A site made of a helix and its adjoining loop poses a problem of shape as well as chemistry: a binder must cover exposed nonpolar side chains while accommodating the charges and backbone groups among them. Subunit 7 of the cytochrome b-c1 complex from Multicrustacea presented such a site to a nanobody of 120 residues. All structures and binding effects described here are a prediction model's presumably reasonable guesses, not measurements.

Target sequence: MNSSLKLVTSSAFKQSVRGFKVPDSVRRWAFGVSGFNQYGLYRNDLMQETPEVVEALRRLPMPLQDERTFRIQRAMQLSLQKSILPKSEWVSFEENEEKGHYLDALLAEVKKEMEEKNSWAKKI

Starting nanobody: QVQLVESGGGLVQAGGSLRLSCAASGFTFSSYIMAWYRQAPGKQRELVAAINNGGNTHYADFVKGRFTISRGNAKNTVYLQMNSLSVEDTAVYYCATLREYSYHDYDQYWGQGTQVTVSS

Backbone model:
């Protein structure tokens, strides 16, 4: 590993370390203790429906919206029955990494748009 | 805004103990994974320990039972109890928030760090 990680000191109260990647072992541990995969859910299925999330979901292609609706309805039924999926049907870490962050790009776009709108309003 | 302030570092003899603290504000502390990382001069920053909102913990292999991460949600504080310290533990120790399942290298917030120096 010959890239140097430069510490970027932005403010006294927060810092972002550019280029630092959260280790896979930490991400796999966090996934494993979360439990949502046992209900067949993806990470982005769990997001609180803030105005930003609602708008991002509206922009999501319809097939992905339909698949999301199915996963959530199935999880709700499992929860009511106090059961989980058979282990062979659990969402894997790899599947969640590939498909489970399906809303991130849209949500980032929506957040930028709403931040710009709010910044403009405050200038007046 | 998110603020993380580490304390409790210092100089300690090999075999000794230190307790690090990290005071947090600007977010719902009880909903986040908290972690300690360390960085020695010329080395990459590495995980020491993490703790989720339910109290489940994860430790790097080099910890070997010597360190304990804990959190006090009422005080918005995360701790690292370090025992049986050796010279190899000399580093700046950083408190961090961890966005669960994030791909983004810069989605973590970090404190400015506290120096731990272990002398023989």
């Amino acid at each position: 590993m010959n890239s140097s990680l430069k510490l970027v000191t932005s403010s006294a109260f927060k810092q972002s370390v550019r280029g630092f990647k959260v280790p896979d072992s930490v991400r796999r541990w966090a996934f494993g203790v979360s439990g949502f995969n046992q209900y067949g859910l993806y990470r982005n299925d769990l997001m609180q429906e803030t105005p930003e999330v609602v708008e991002a979901l509206r922009r999501l292609p319809m097939p992905l919206q339909d698949e999301r609706t199915f996963r959530i309805q199935r999880a709700m039924q499992l929860s009511l029955q106090k059961s989980i999926l058979p282990k062979s049907e659990w969402v894997s870490f790899e599947e969640n990494e590939e498909k489970g962050h399906y809303l991130d790009a849209l949500l980032a776009e929506v957040k930028k748009e709403m931040e710009e709108k709010n910044s403009w309003a405050k200038k007046i | 805004q998110v603020q993380l302030v580490e304390s409790g570092g210092g100089l300690v003899q090999a075999g000794g103990s230190l307790r690090l603290s990290c005071a947090a504000s600007g977010f719902t502390f009880s909903s986040y994974i908290m972690a300690w990382y360390r960085q020695a001069p010329g080395k990459q920053r590495e995980l020491v320990a993490a703790i989720n909102n339910g109290g489940n913990t994860h430790y790097a292999d080099f910890v070997k039972g010597r360190f304990t991460i804990s959190r006090g949600n009422a005080k918005n504080t995360v701790y690292l109890q370090m025992n049986s310290l050796s010279v190899e533990d000399t580093a700046v120790y950083y408190c961090a928030t961890l966005r669960e399942y994030s791909y983004h290298d810069y989605d973590q917030y970090w404190g400015q760090g506290t120096q731990v120096t272990v002398s023989s």

Numbering runs sequentially along each chain, not by an antibody scheme. At the start, the binder's CDR1 and CDR2 loops gathered around target Trp29, its framework residues Tyr37, Arg45 and Trp110 met target Phe20, and CDR3 reached target Ala30 and Arg43. Each step edited the best design so far, called the baseline.

The first edit, Tyr106Phe, removed the hydroxyl from a CDR3 residue that only grazed target Val17 and Phe20. In predicted binding, it was neither a gain nor a loss, and the baseline stood. The binder shifted, placing the ring against target Val22, Arg27 and Ala30, but binder Tyr101 lost its packing on target Arg43. These changes may have cancelled.

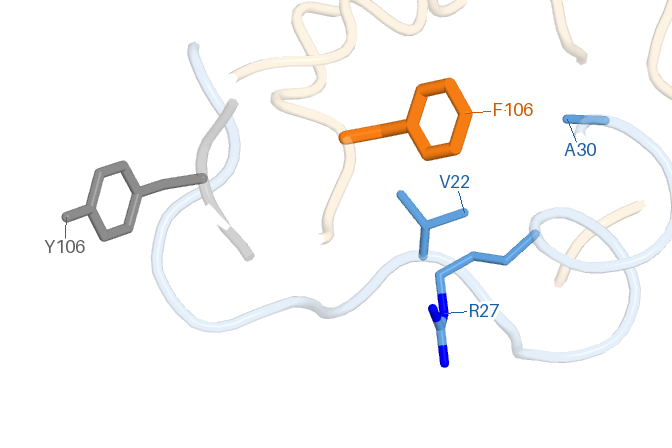
Tyr106Phe, with the old side chain in gray, the new one in orange, and target Val22, Arg27 and Ala30 in blue. Only one of the repeated predictions is pictured each time, with dashes for its possible hydrogen bonds; the description keeps to bonds found in a majority of the models.

His58Gln/Tyr106Gln changed the same tyrosine along with a CDR2 histidine that rested on target Val26 and Trp29. The variant was predicted to underperform the baseline and was dropped. In a shifted pose, binder Gln58 kept target Trp29 and hydrogen-bonded to the Ser25 backbone, while binder Gln106 met target Met47. Lost packing on target Val26 and Phe20 may have outweighed the new polar contacts.

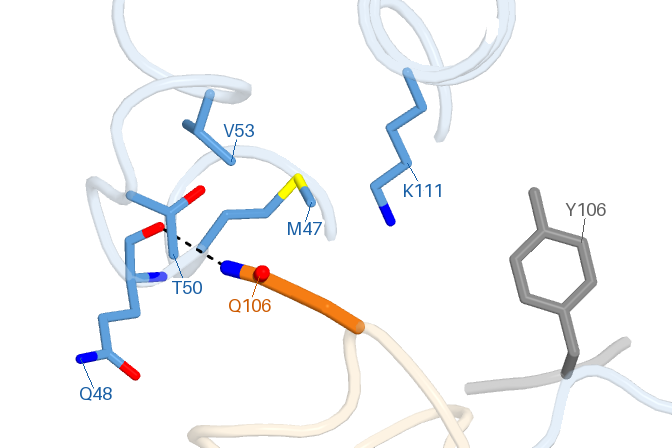
Tyr106Gln with target Met47, Gln48 and Thr50, the old binder overlaid on the new pose.

Asn56Glu introduced a charge where CDR2 lay against target Val33. Its computed effect was to leave binding about as it was, so it was not kept. The glutamate still met that valine despite a shift in pose, suggesting that either side chain could supply the contact.

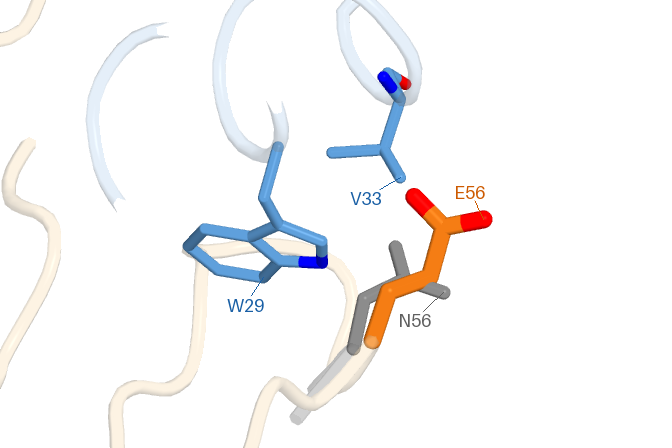
Asn56Glu beside target Trp29 and Val33.

Ser102Asp altered a CDR3 residue with no consistent partner on the target. With it, the nanobody was predicted to bind neither more tightly nor more weakly, and the serine stayed. The pose moved, and the aspartate only brushed target Arg43, apparently too lightly for their opposite charges to matter.

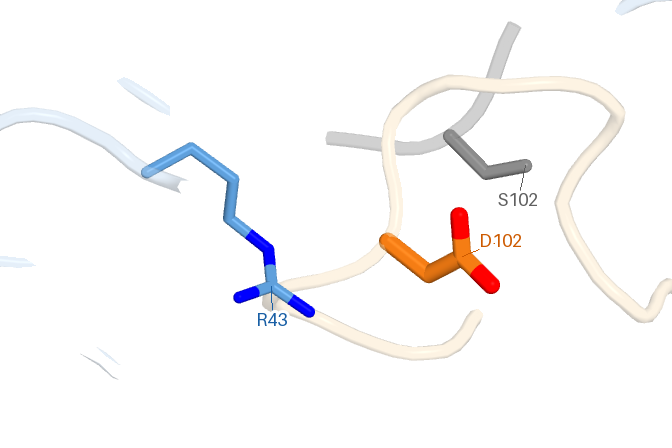
Ser102Asp with target Arg43.

Tyr109Phe changed a CDR3 ring that leaned on target Lys14. In the model, this had no appreciable effect on binding, and the baseline was retained. The binder shifted and the phenylalanine found no lasting contact, so the original one was probably worth little.

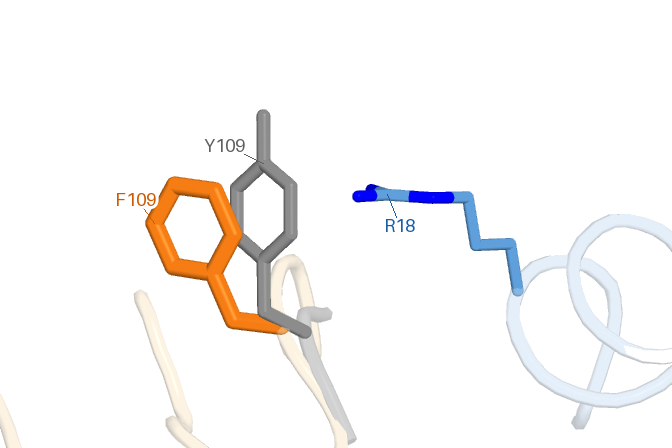
Tyr109Phe with target Arg18, the old binder overlaid on the new pose.

Glu100Val/Asp105Tyr replaced two CDR3 acids, the first lying against target Ala30 and the second skimming the target loop around Gly19 and Phe20. For predicted binding, the pair was a step backward and was discarded. Binder Val100 met target Arg27 and Ala30, and binder Tyr105 met target Arg18. The altered pose also brought binder Arg99 near target Arg43, a plausible source of repulsion.

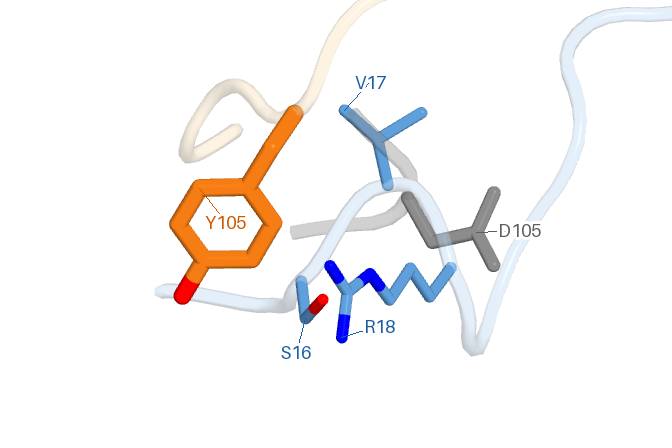
Asp105Tyr with target Ser16, Val17 and Arg18, the old binder overlaid on the new pose.

Ile51Trp/Tyr101Trp enlarged two side chains. The CDR2 isoleucine had scarcely reached target Trp29, whereas the CDR3 tyrosine lay against target Arg43 and hydrogen-bonded to the Ala30 backbone and, through its own backbone, to target His101. The variant's modelled binding paralleled the baseline's, and it was not adopted. In the shifted complex, binder Trp51 remained peripheral, while binder Trp101 met target Phe31 and Arg43. One aromatic ring seemed able to stand in for another.

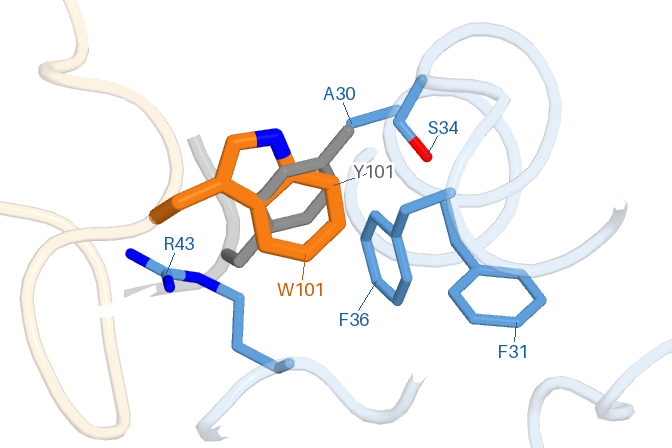
Tyr101Trp with target Ala30, Phe31, Phe36 and Arg43, the old binder overlaid on the new pose.

Leu98His/Tyr101Phe removed that tyrosine's hydroxyl and replaced a CDR3 leucine that grazed target Val26. The predicted effect was to strengthen binding, and the pair entered the baseline. The pose adjusted, with binder His98 against target Val22 and binder Phe101 among target Ala30, Ser34, Phe36 and Arg43. Binder Tyr103 also settled on target Val22 and Arg27, and binder Asp105 hydrogen-bonded to the target's Gly19 backbone. Losing the hydroxyl may have let the ring seat differently, but neither edit was tested alone.

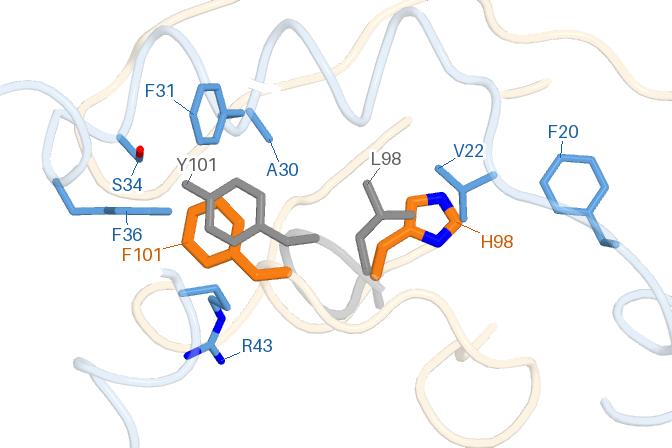
Leu98His/Tyr101Phe with target Val22, Ala30, Ser34, Phe36 and Arg43.

Ile33Met lengthened a CDR1 side chain that rested on target Trp29. With it, the nanobody became a weaker binder in the prediction, so isoleucine was retained. Methionine reached target Val26 as well as Trp29, but the pose moved, separating binder His58 from target Ser25 and breaking the hydrogen bond from binder Asp105. The extra reach apparently cost more elsewhere than it gained locally.

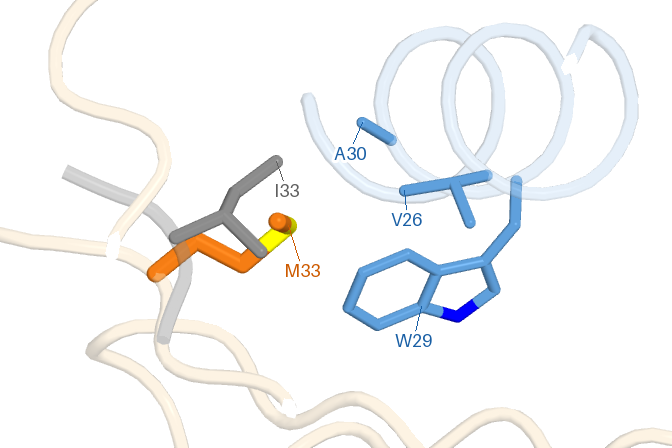
Ile33Met with target Val26, Trp29 and Ala30.

Ala50Tyr/His98Leu enlarged a CDR2 residue lying against target Trp29 and restored leucine where histidine touched target Val22. Together the edits were predicted to impair binding severely, and both were dropped. No reliable pose emerged, so contacts could not explain the result. Since the starting design had accommodated Leu98, crowding by the tyrosine was a reasonable suspicion.

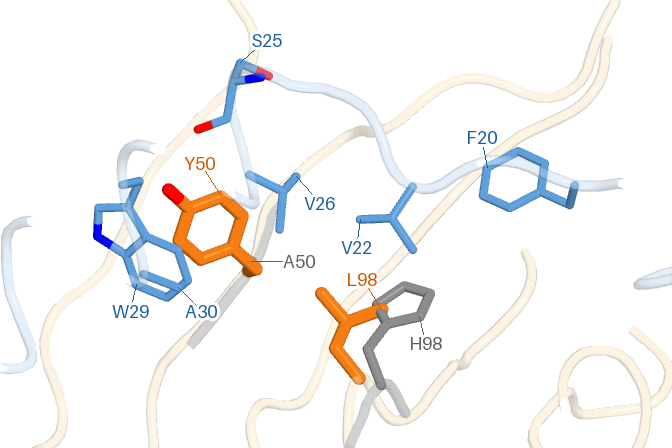
Ala50Tyr/His98Leu overlaid on the earlier design's pose, with target Val22, Val26 and Trp29.

Gln108Val replaced a CDR3 amide that, in this baseline, hydrogen-bonded to the backbone of target Phe20. In terms of predicted binding, it was an improvement and was carried forward. Valine packed against that phenylalanine, as binder Asp105 now did too, and binder Asn56 gained contact with target Trp29. A compact nonpolar group probably served better here than a flexible amide whose hydrogen bond had to compete with water.

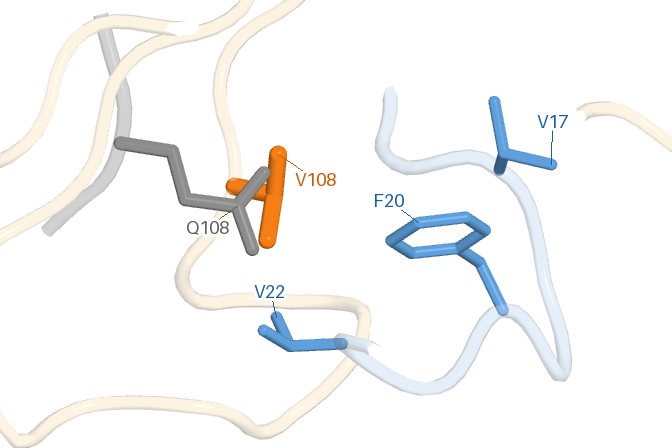
Gln108Val with target Val17, Phe20 and Val22.

Val108Phe put a ring in place of the valine resting on target Phe20. The variant underperformed the baseline in computed binding, and valine stayed. The ring touched both Phe20 and Val22 of the target, but binder Asp105 lost its hold on target Gly19 and Phe20. The larger side chain seemed to gain its contact at a neighbor's expense.

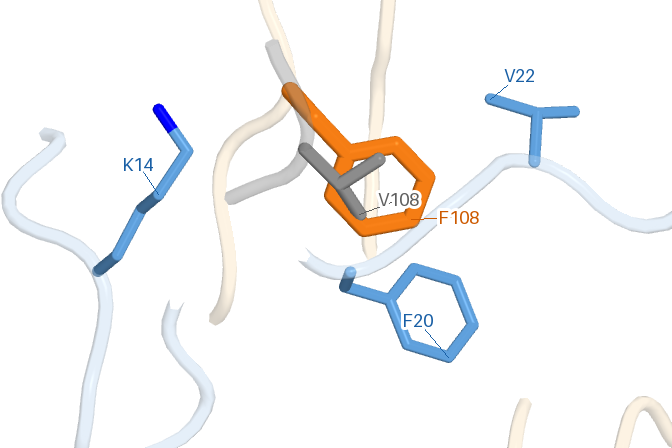
Val108Phe with target Lys14, Phe20 and Val22.

Asp105Phe/Tyr109Met replaced the aspartate that held target Gly19 and Phe20, together with a tyrosine that by now had no stable partner. The expected effect was to weaken binding greatly, and the pair was rejected. In the rearranged complex, binder Phe105 lay on target Arg27, binder Met109 stayed unengaged, and binder Tyr103 left target Val22 and Arg27. Losing the aspartate's hydrogen bond may have released CDR3, although the edits were not separated.

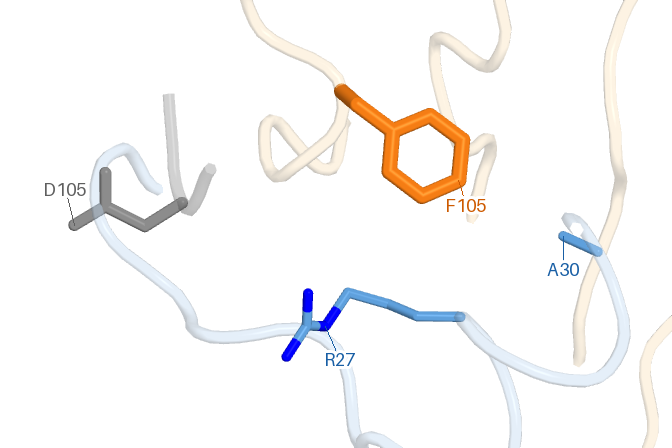
Asp105Phe with target Arg27 and Ala30, the old binder overlaid on the new pose.

Phe101Ile substituted a branched side chain for the ring seated among target Ala30, Phe36 and Arg43. The nanobody became a far weaker binder in the model, so the ring was kept. Isoleucine made no lasting contact, and as the pose changed, binder Tyr103 left its partners. A new salt bridge from binder Glu100 to target Arg43 did not compensate. With tyrosine and tryptophan both accommodated earlier, the position appeared to need an aromatic face rather than hydrophobicity alone.

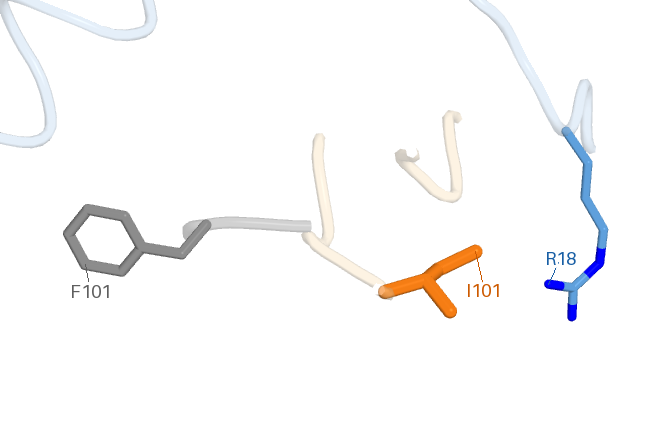
Phe101Ile with target Arg18, the old binder overlaid on the new pose.

Tyr103Arg placed a positive charge where a CDR3 ring lay across target Val22 and Arg27. It was predicted to impair binding and was not kept. The arginine met target His101 instead, and binder Asp105 lost its contacts with target Gly19 and Phe20. A ring can cover a valine and lie along an arginine, whereas a like charge was presumably less welcome there.

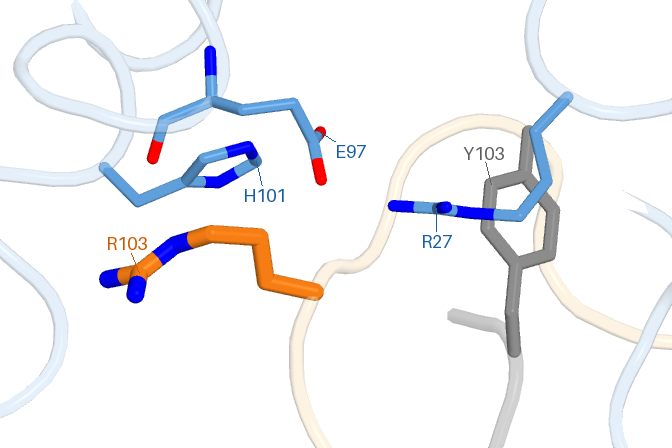
Tyr103Arg with target Arg27, Glu97 and His101, the old binder overlaid on the new pose.

Thr57Ala/Tyr103Glu gave that position a negative charge and trimmed a CDR2 threonine whose backbone hydrogen-bonded to target Trp29. For predicted binding, this was a large step backward, and the baseline stood. The pose shifted, binder Glu103 went to target Arg43, and binder Ala57 only brushed target Trp29. Binder Asp105 again lost its grip. Loss of the ring probably contributed, as with arginine, but the alanine's share was unknown.

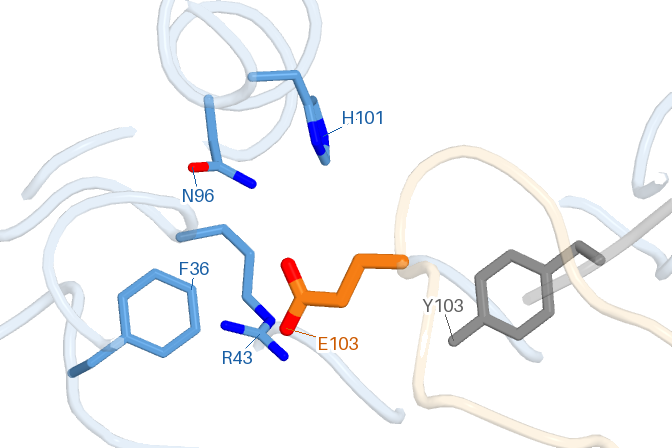
Tyr103Glu with target Phe36, Arg43 and His101, the old binder overlaid on the new pose.

Ala50Asn exchanged the methyl group against target Trp29 for a larger, polar side chain. The variant's modelled binding fell below the baseline's, and alanine was retained. Asparagine touched target Val26 and Trp29, while binder Asn56 lost its packing on that tryptophan. Limited room would account for this result and would also fit the earlier variant with tyrosine here.

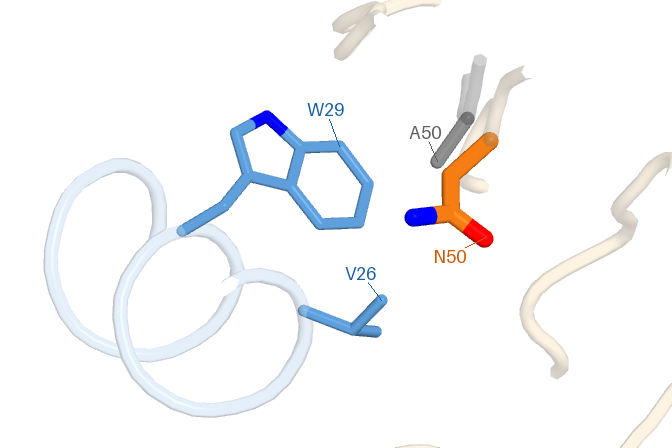
Ala50Asn with target Val26 and Trp29.

The best design overall was Leu98His/Tyr101Phe/Gln108Val, predicted to bind far better than the starting nanobody and modelled with a confident interface.

Final sequence: QVQLVESGGGLVQAGGSLRLSCAASGFTFSSYIMAWYRQAPGKQRELVAAINNGGNTHYADFVKGRFTISRGNAKNTVYLQMNSLSVEDTAVYYCATHREFSYHDYDVYWGQGTQVTVSS

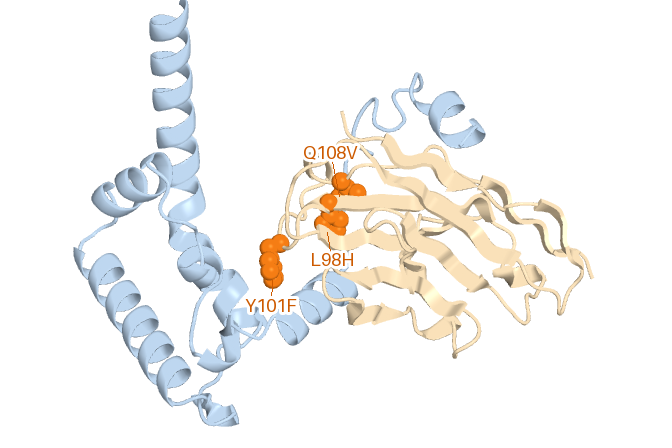
The whole final complex, with the target in pale blue, the binder in pale orange, and the Leu98His/Tyr101Phe/Gln108Val side chains as orange spheres.

The predictions favored a binder that engaged the target's helix and loop together. Target Trp29 was surrounded by binder Ile33, Ala50, Asn52, Asn56 and His58, with a hydrogen bond from the Thr57 backbone, while binder Leu47 covered target Val26. Here the preference was for a small residue at binder position 50 and for isoleucine over methionine at 33.

In CDR3, they favored aromatic rings at 101, against target Ala30, Phe36 and Arg43, and at 103, across target Val22 and Arg27. Phenylalanine at 101 did best, though only ever as an improvement made jointly with binder His98. At the target loop, they favored binder Asp105 bonded to the backbone of target Gly19, and a compact nonpolar Val108 joining framework Tyr37 and Trp110 around target Phe20.

The changes to avoid, by the same predictions, were added bulk at binder positions 50 and 108, loss of the ring at 101, a charge at 103, and probably an aromatic residue at 105. A side chain that touched more of the target was often no help when its neighbors lost their own contacts.